The starting design is a nanobody against bacterial excinuclease ABC subunit C, or possibly just one domain of that protein.

Target: MFHVYLLRSCIHPQMTYIGFTTKDVSKRIAEHNRKLTKTTAPHIPWKVEVVVSFADRKRAEDFEYYLKAGSGYVFAKRHFWSENPGPTKLAK

Starting nanobody: QVQLQESGGGLVQAGGSLRLSCAASGRIASDSLMGWFRQAPGKEREFVAAVLWIDGRTYYADSVKGRFTISRDNAKNTVFLQMNSLKPEDTAVYYCAGVELYRPRSGPDVWEYWGKGTQVTVSS

This is the structural model for those sequences.
Amino acid sequence: MFHVYLLRSCIHPQMTYIGFTTKDVSKRIAEHNRKLTKTTAPHIPWKVEVVVSFADRKRAEDFEYYLKAGSGYVFAKRHFWSENPGPTKLAK
Amino acid sequence: QVQLQESGGGLVQAGGSLRLSCAASGRIASDSLMGWFRQAPGKEREFVAAVLWIDGRTYYADSVKGRFTISRDNAKNTVFLQMNSLKPEDTAVYYCAGVELYRPRSGPDVWEYWGKGTQVTVSS
Repeated sequence: MFHVYLLRSCIHPQMTYIGFTTKDVSKRIAEHNRKLTKTTAPHIPWKVEVVVSFADRKRAEDFEYYLKAGSGYVFAKRHFWSENPGPTKLAK
Repeated sequence: QVQLQESGGGLVQAGGSLRLSCAASGRIASDSLMGWFRQAPGKEREFVAAVLWIDGRTYYADSVKGRFTISRDNAKNTVFLQMNSLKPEDTAVYYCAGVELYRPRSGPDVWEYWGKGTQVTVSS
């Protein structure tokens, strides 16, 4: 299975991350939370918000690309991301 | 479902110490992050400290580093916040909170479980 996963920082709740993995998702997120990925290390620990799993690698990669682009970003905000990300509402 | 109950709050003079406890009813999953938030009157709730349940790694807000220590006791299903060198600006209601990191979010807040809070008052 091929997973597209959406993370939110527990401590900096305005910070989000979209990633792809062929690994077990919990293991991949544990790698992020051990500072093993440069872009995510500053905002650990991360909570998974959404996982979308595909049987086809190309469909998963296309979806990750879509979510990171303009219209896919709007789709993710509308359907996936919480409007109230924690004690402090969104960074301005 | 996990329920959280804080205890150990009270009135203390500046420079003093308090130890807060948070007892959890029900199983805390190994991938849980447990922590403390605080809210002073007229201010937004702010992060204080957190501990990762499986291995005990800790995270602190800059304002409390070196003064506060978070810990947990797996056997007692309890999280502690040792607060030393207390200042009047530490006066707040302190809330225990928890979240499972590796399952999809199920509610409006990132942190999924919240206690009712315990008052800490630091007089000068």

Numbering runs sequentially along each chain, with no antibody scheme. All structures and binding effects here are computed estimates that experiments would have to confirm.

The nanobody leans mostly on CDR3. Its Leu101 and Arg105 make backbone hydrogen bonds with the target strand carrying Lys47, Val48 and Glu49, while salt bridges join its Arg105 to Glu49 and its Glu112 to Lys47. Binder Tyr102 rests on a helix, and binder Leu33, Phe47, Tyr59 and Trp111 cover a loop patch formed by the target's Cys10, Ile11, Ile44 and Pro45.

## Variant 1: V99D

Honestly, V99D looks like a step backward in predicted binding. Binder Val99 packs against target Lys47, and aspartate keeps that contact while adding a salt bridge. But binder Leu101, though it picks up target Pro45, loses Lys47 and its backbone bond to Val48, and binder Tyr102 slips off Ser26. The charge pair probably does not repay the disturbed loop, so valine stays.

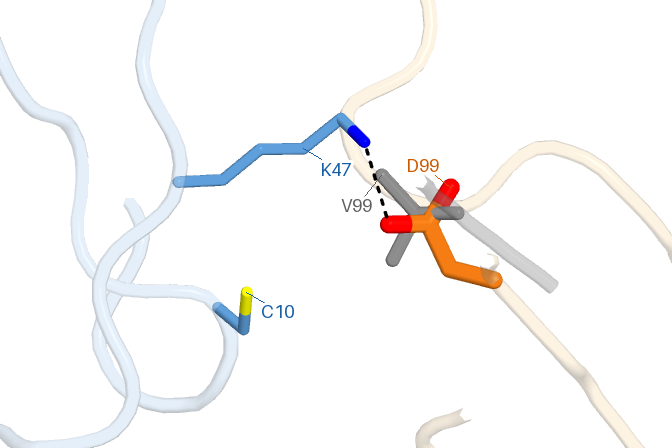
V99D beside target Cys10 and Lys47, with the old side chain gray, the new one orange and target residues blue. The close-ups each come from a single predicted structure, whose polar contacts are dashed; some don't hold up in repeat predictions, and the text doesn't count them.

## Variant 2: V110S

The V110S variant shows improved predicted binding. Binder Val110 packs on target Arg8, Cys10 and Lys47, whereas serine only grazes this area. Binder Glu100 and Arg103 lose their backbone bonds to Lys47, Pro104 settles onto target Val48, and Arg105 trades a like-charge neighbor, Arg8, for another, Lys47. The contacts give no clear reason for the gain. This becomes the parent, the design that the next mutation is made on and compared with.

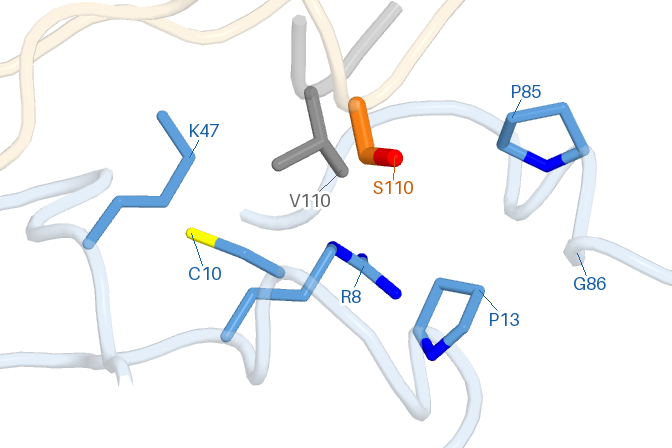
V110S with target Arg8, Cys10, Pro13, Lys47 and Pro85.

## Variant 3: S110I

For binding, S110I is predicted to be harmful. Isoleucine turns serine's light touch into packing on target Arg8, Cys10, Pro13 and Lys47. The backbone bonds from binder Glu100 and Arg103 return, and binder Arg105 is again near Arg8. That resembles the valine arrangement, which may suit this loop less well despite the extra contact. The parent keeps serine.

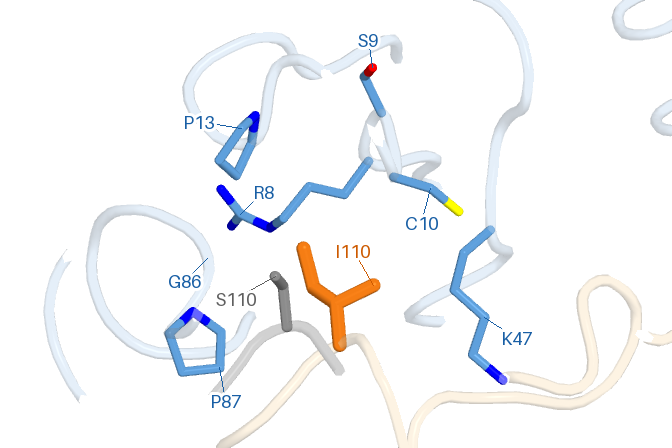
S110I with target Arg8, Cys10, Pro13 and Lys47.

## Variant 4: Y59F

If you make Y59F, predicted binding goes up. Both rings at this CDR2 position pack on target Ile11, Ile44 and Pro45. The tyrosine hydroxyl has no hydrogen bond to the target, so removing it plausibly spares the cost of pulling a polar group out of water against a greasy patch. Phe59 joins Ser110 in the parent.

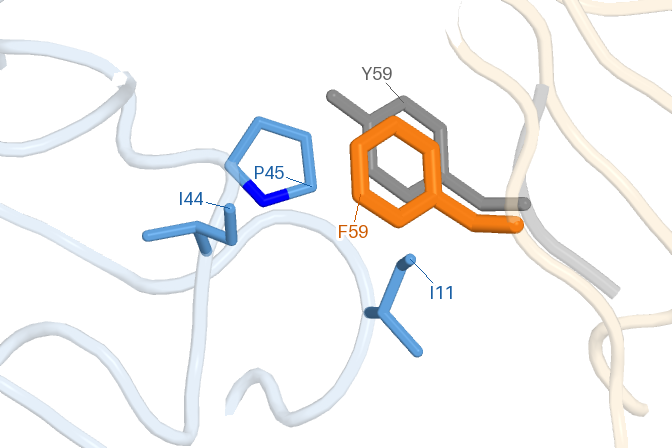
Y59F against target Ile11, Ile44 and Pro45.

## Variant 5: R103N

R103N looks like a setback in the prediction. In this parent, binder Arg103 only brushes target Val48, and the shorter, neutral asparagine does the same. The contacts do not explain the loss, and arginine stays.

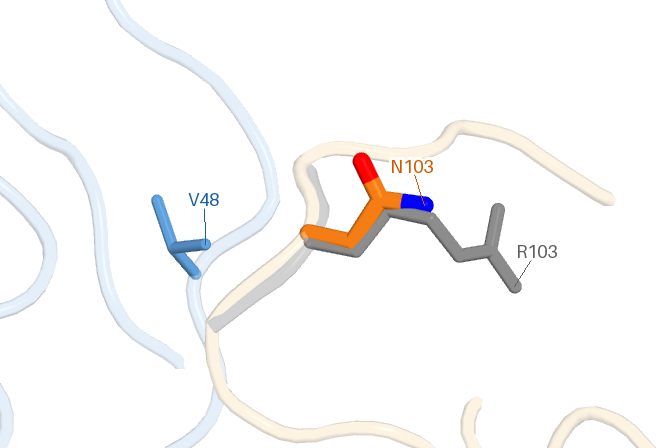
R103N near target Val48.

## Variant 6: D109Q

The D109Q variant shows reduced computed binding. Binder Asp109 has no lasting contact with the target, and glutamine merely skims target Lys47. Any cost may lie in the shape or charge of CDR3 itself. The parent is unchanged.

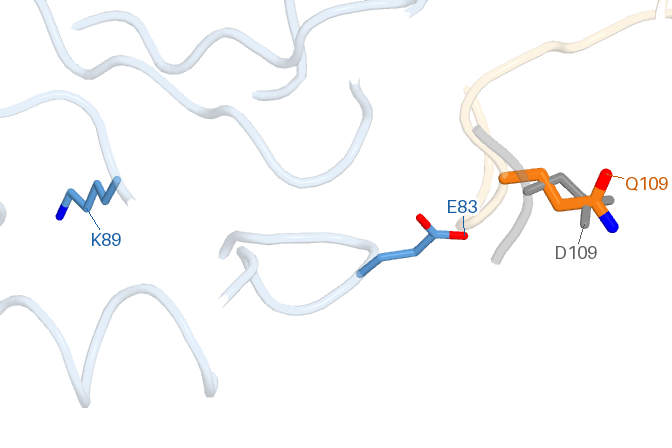
D109Q with target Glu83 and Lys89.

## Variant 7: F59K/S110W

Together, F59K/S110W is predicted to be very harmful. The complex can no longer be modelled reliably, so there are no new contacts to read. Lysine puts a charge where binder Phe59 covered target Ile11, Ile44 and Pro45, and tryptophan puts a bulky ring where Ser110 lightly met Arg8, Cys10 and Lys47. Either could be responsible, and neither is kept.

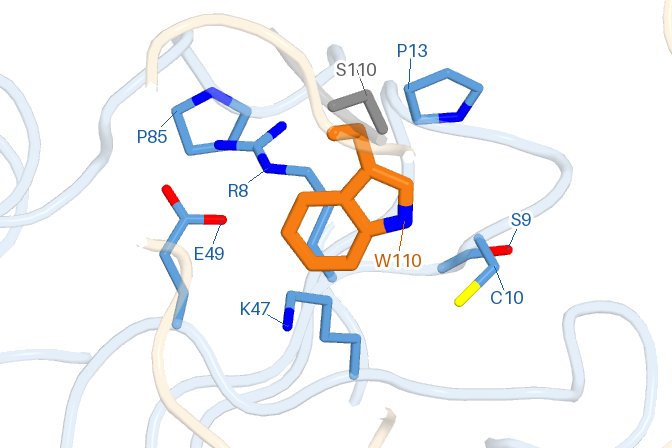
S110W with target Arg8, Cys10, Pro13, Lys47 and Glu49.

## Variant 8: E100L

Make E100L and expected binding goes down. Glutamate and leucine both make only glancing contact with target Lys47. Losing an acid near that lysine could matter, but the contacts show no cause. Binder Glu100 stays.

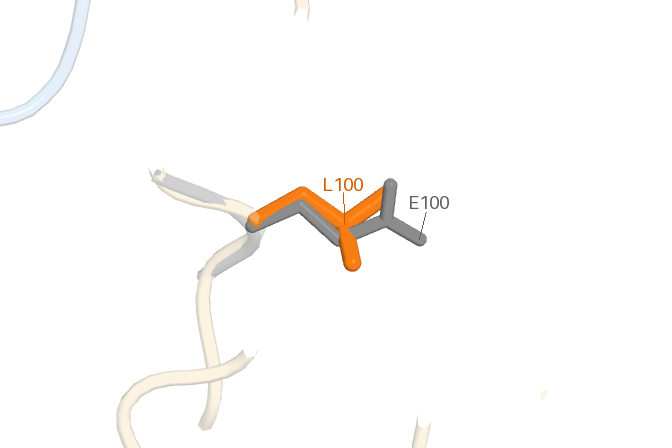
E100L, with no target residue close enough to draw.

## Variant 9: Y102G

Y102G looks like a step backward for modelled binding. Binder Tyr102 lies on the helix residues Ser26, Ile29 and Ala30 of the target and hydrogen-bonds to its Asn33. Glycine offers only a backbone bond to Ser26, and the nanobody shifts, with its Gly107 now bonding to target Ser82. These bonds apparently cannot replace the ring, which is retained.

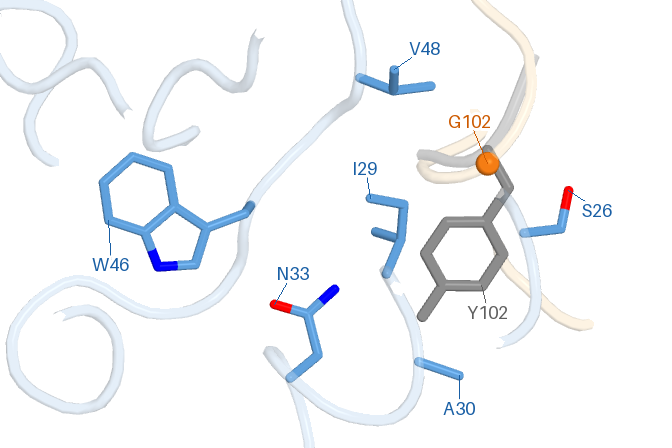
Y102G with target Ser26, Ile29, Ala30 and Asn33.

## Variant 10: R103M

The R103M variant shows weaker predicted binding. Methionine, like arginine, hardly reaches target Val48, although binder Gly107 gains a backbone bond to target Ser82. Both neutral replacements fare worse, hinting that arginine's charge helps, though no contact shows how. Arg103 remains.

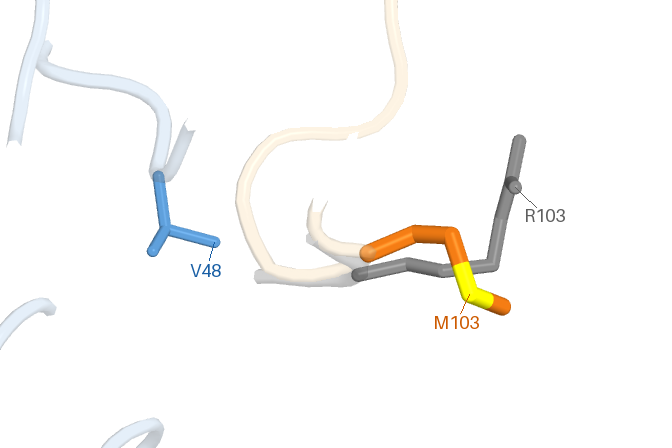
R103M near target Val48.

## Variant 11: F59Y/D109G

For predicted binding, F59Y/D109G is strongly harmful. Tyrosine packs on the same target Ile11, Ile44 and Pro45 as phenylalanine. Glycine, replacing an aspartate with no stable contact, grazes target Lys47, Ser82 and Glu83, and the binder moves on the target. The restored hydroxyl is a suspect given variant 4, but this pair cannot apportion the blame. Both are dropped.

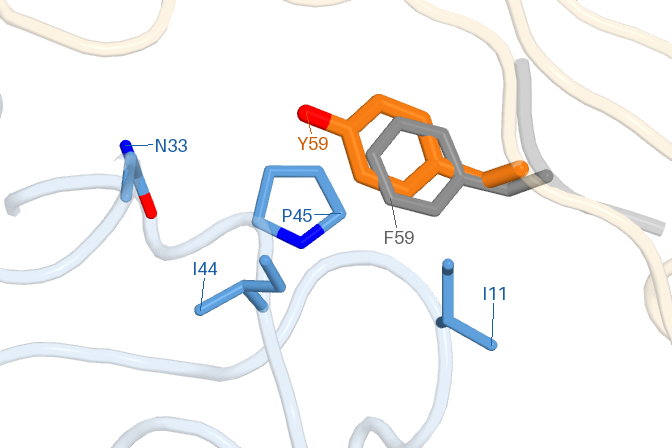
F59Y with target Ile11, Asn33, Ile44 and Pro45.

## Variant 12: D109G/S110I

If you make D109G/S110I, computed binding rises. Binder Gly109 makes no persistent contact, like the aspartate before it, but Ile110 replaces serine's faint contacts with packing on target Arg8, Lys47 and Glu49. The nanobody resettles, its Leu52 reaching target Pro45 and its Glu100 and Arg103 regaining backbone bonds to Lys47.

Isoleucine alone was unfavorable in variant 3, where it lay toward Cys10 and Pro13. Perhaps the flexible glycine lets it seat differently, although that earlier variant also had Tyr59. The pair enters the parent, and the credit belongs to the combination.

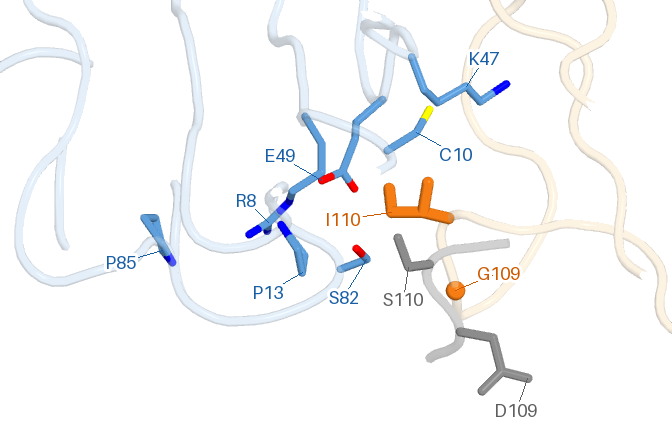
D109G/S110I with target Arg8, Cys10, Lys47 and Glu49.

## Variant 13: R105S

R105S looks like a loss in the prediction. Binder Arg105 pairs its backbone with target Val48 and Glu49, forms a salt bridge with Glu49, packs on Glu49 and Ser82, and bonds to the backbone of Phe80. Serine just brushes Lys47 and Val48, and binder Ile110 slides from Lys47 and Glu49 toward Pro13. Arginine seems to brace this part of the loop, and it stays.

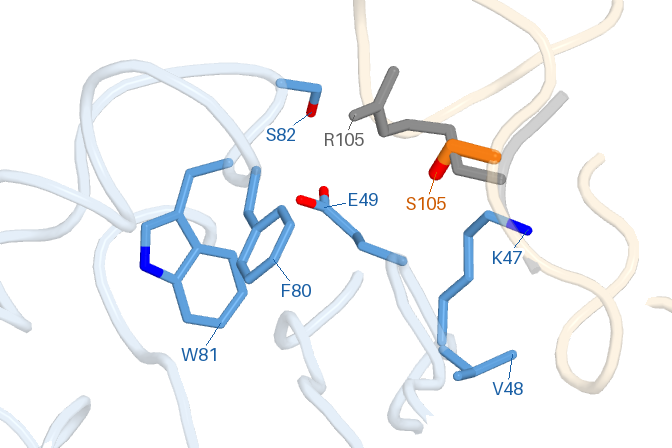
R105S with target Val48, Glu49, Phe80 and Ser82.

## Variant 14: F59Y

The F59Y variant shows greatly reduced predicted binding. The ring still covers target Ile11, Ile44 and Pro45, but binder Leu52 loses Pro45. Here the hydroxyl is the only change, which supports the idea that this patch prefers a wholly nonpolar partner and suggests that tyrosine could account for much of the loss in variant 11. Phenylalanine stays.

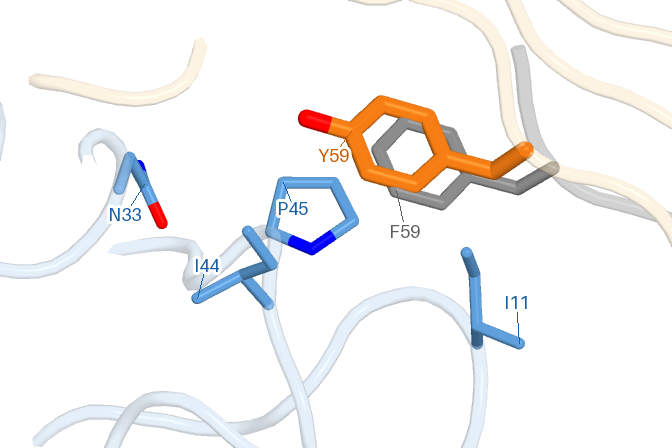
F59Y with target Ile11, Asn33, Ile44 and Pro45.

## Variant 15: Y102G/R105S

For binding, Y102G/R105S is computed to be detrimental. Binder Gly102 gives up tyrosine's hold on the helix, only skimming target Ser26 and Val48, and Ser105 swaps arginine's network for a hydrogen bond to Lys47. The binder shifts, with Pro104 taking up target Glu49 as Ile110 leaves it for Pro85. Each mutation was unfavorable alone, and the rearrangement does not rescue them, so the parent stands.

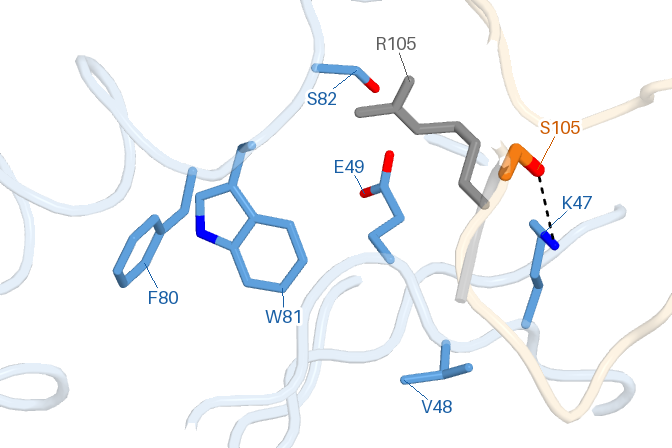
R105S, as part of the double mutant, with target Lys47, Val48, Glu49 and Ser82.

## Variant 16: R105F

Make R105F and predicted binding falls. Phenylalanine only grazes target Lys47, losing arginine's salt bridge and strand pairing. Binder Glu100 and Arg103 lose their backbone bonds to Lys47, while Ile110 gains one and moves from Glu49 toward Pro13, and Pro104 packs on Val48. Since neither a small polar nor a large aromatic residue substitutes, the site probably needs arginine's charge and hydrogen bonding as well as its reach. The mutation is discarded.

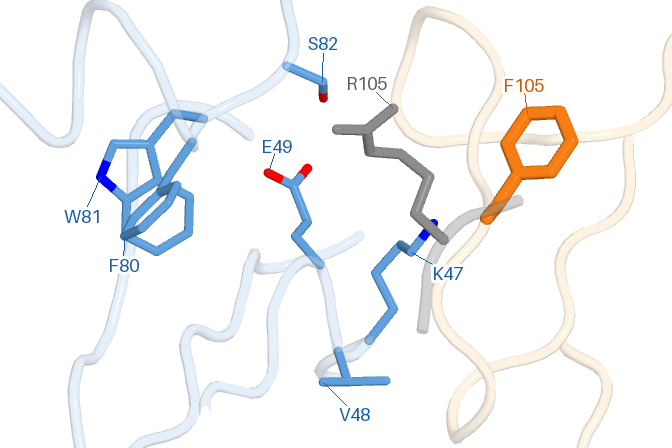
R105F with target Lys47, Glu49, Phe80 and Ser82.

## What this target wants

The best design is variant 12, which carries Y59F/D109G/V110I relative to the start. It is predicted to bind far better than the starting nanobody, with a confidently modelled interface.

Final nanobody: QVQLQESGGGLVQAGGSLRLSCAASGRIASDSLMGWFRQAPGKEREFVAAVLWIDGRTFYADSVKGRFTISRDNAKNTVFLQMNSLKPEDTAVYYCAGVELYRPRSGPGIWEYWGKGTQVTVSS

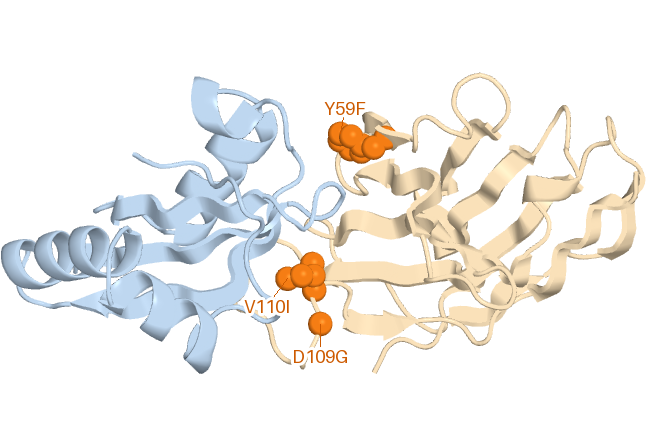
The final complex, with the target pale blue, the binder pale orange and the side chains that differ from the start as orange spheres.

The predictions favor a nonpolar ring at binder position 59 over target Ile11, Ile44 and Pro45, a tyrosine at 102 along the Ser26 to Asn33 helix, and an arginine at 105 engaging Glu49 and the Phe80 backbone. Around target Lys47 and Val48, they favor keeping binder Val99 and the strand pairing of Leu101 over adding a salt bridge from position 99. Binder Leu33, Phe47, Arg57, Trp111 and Glu112 hold their contacts in the final design but were never varied.

Positions 109 and 110 are best judged together: serine is favored at 110 beside Asp109, while glycine followed by isoleucine does better still. The changes to avoid, on these predictions, are a hydroxyl at 59, removal of the ring at 102 or the arginine at 105, and casual replacement of Glu100 or Arg103, which seem to matter more than their sparse contacts suggest.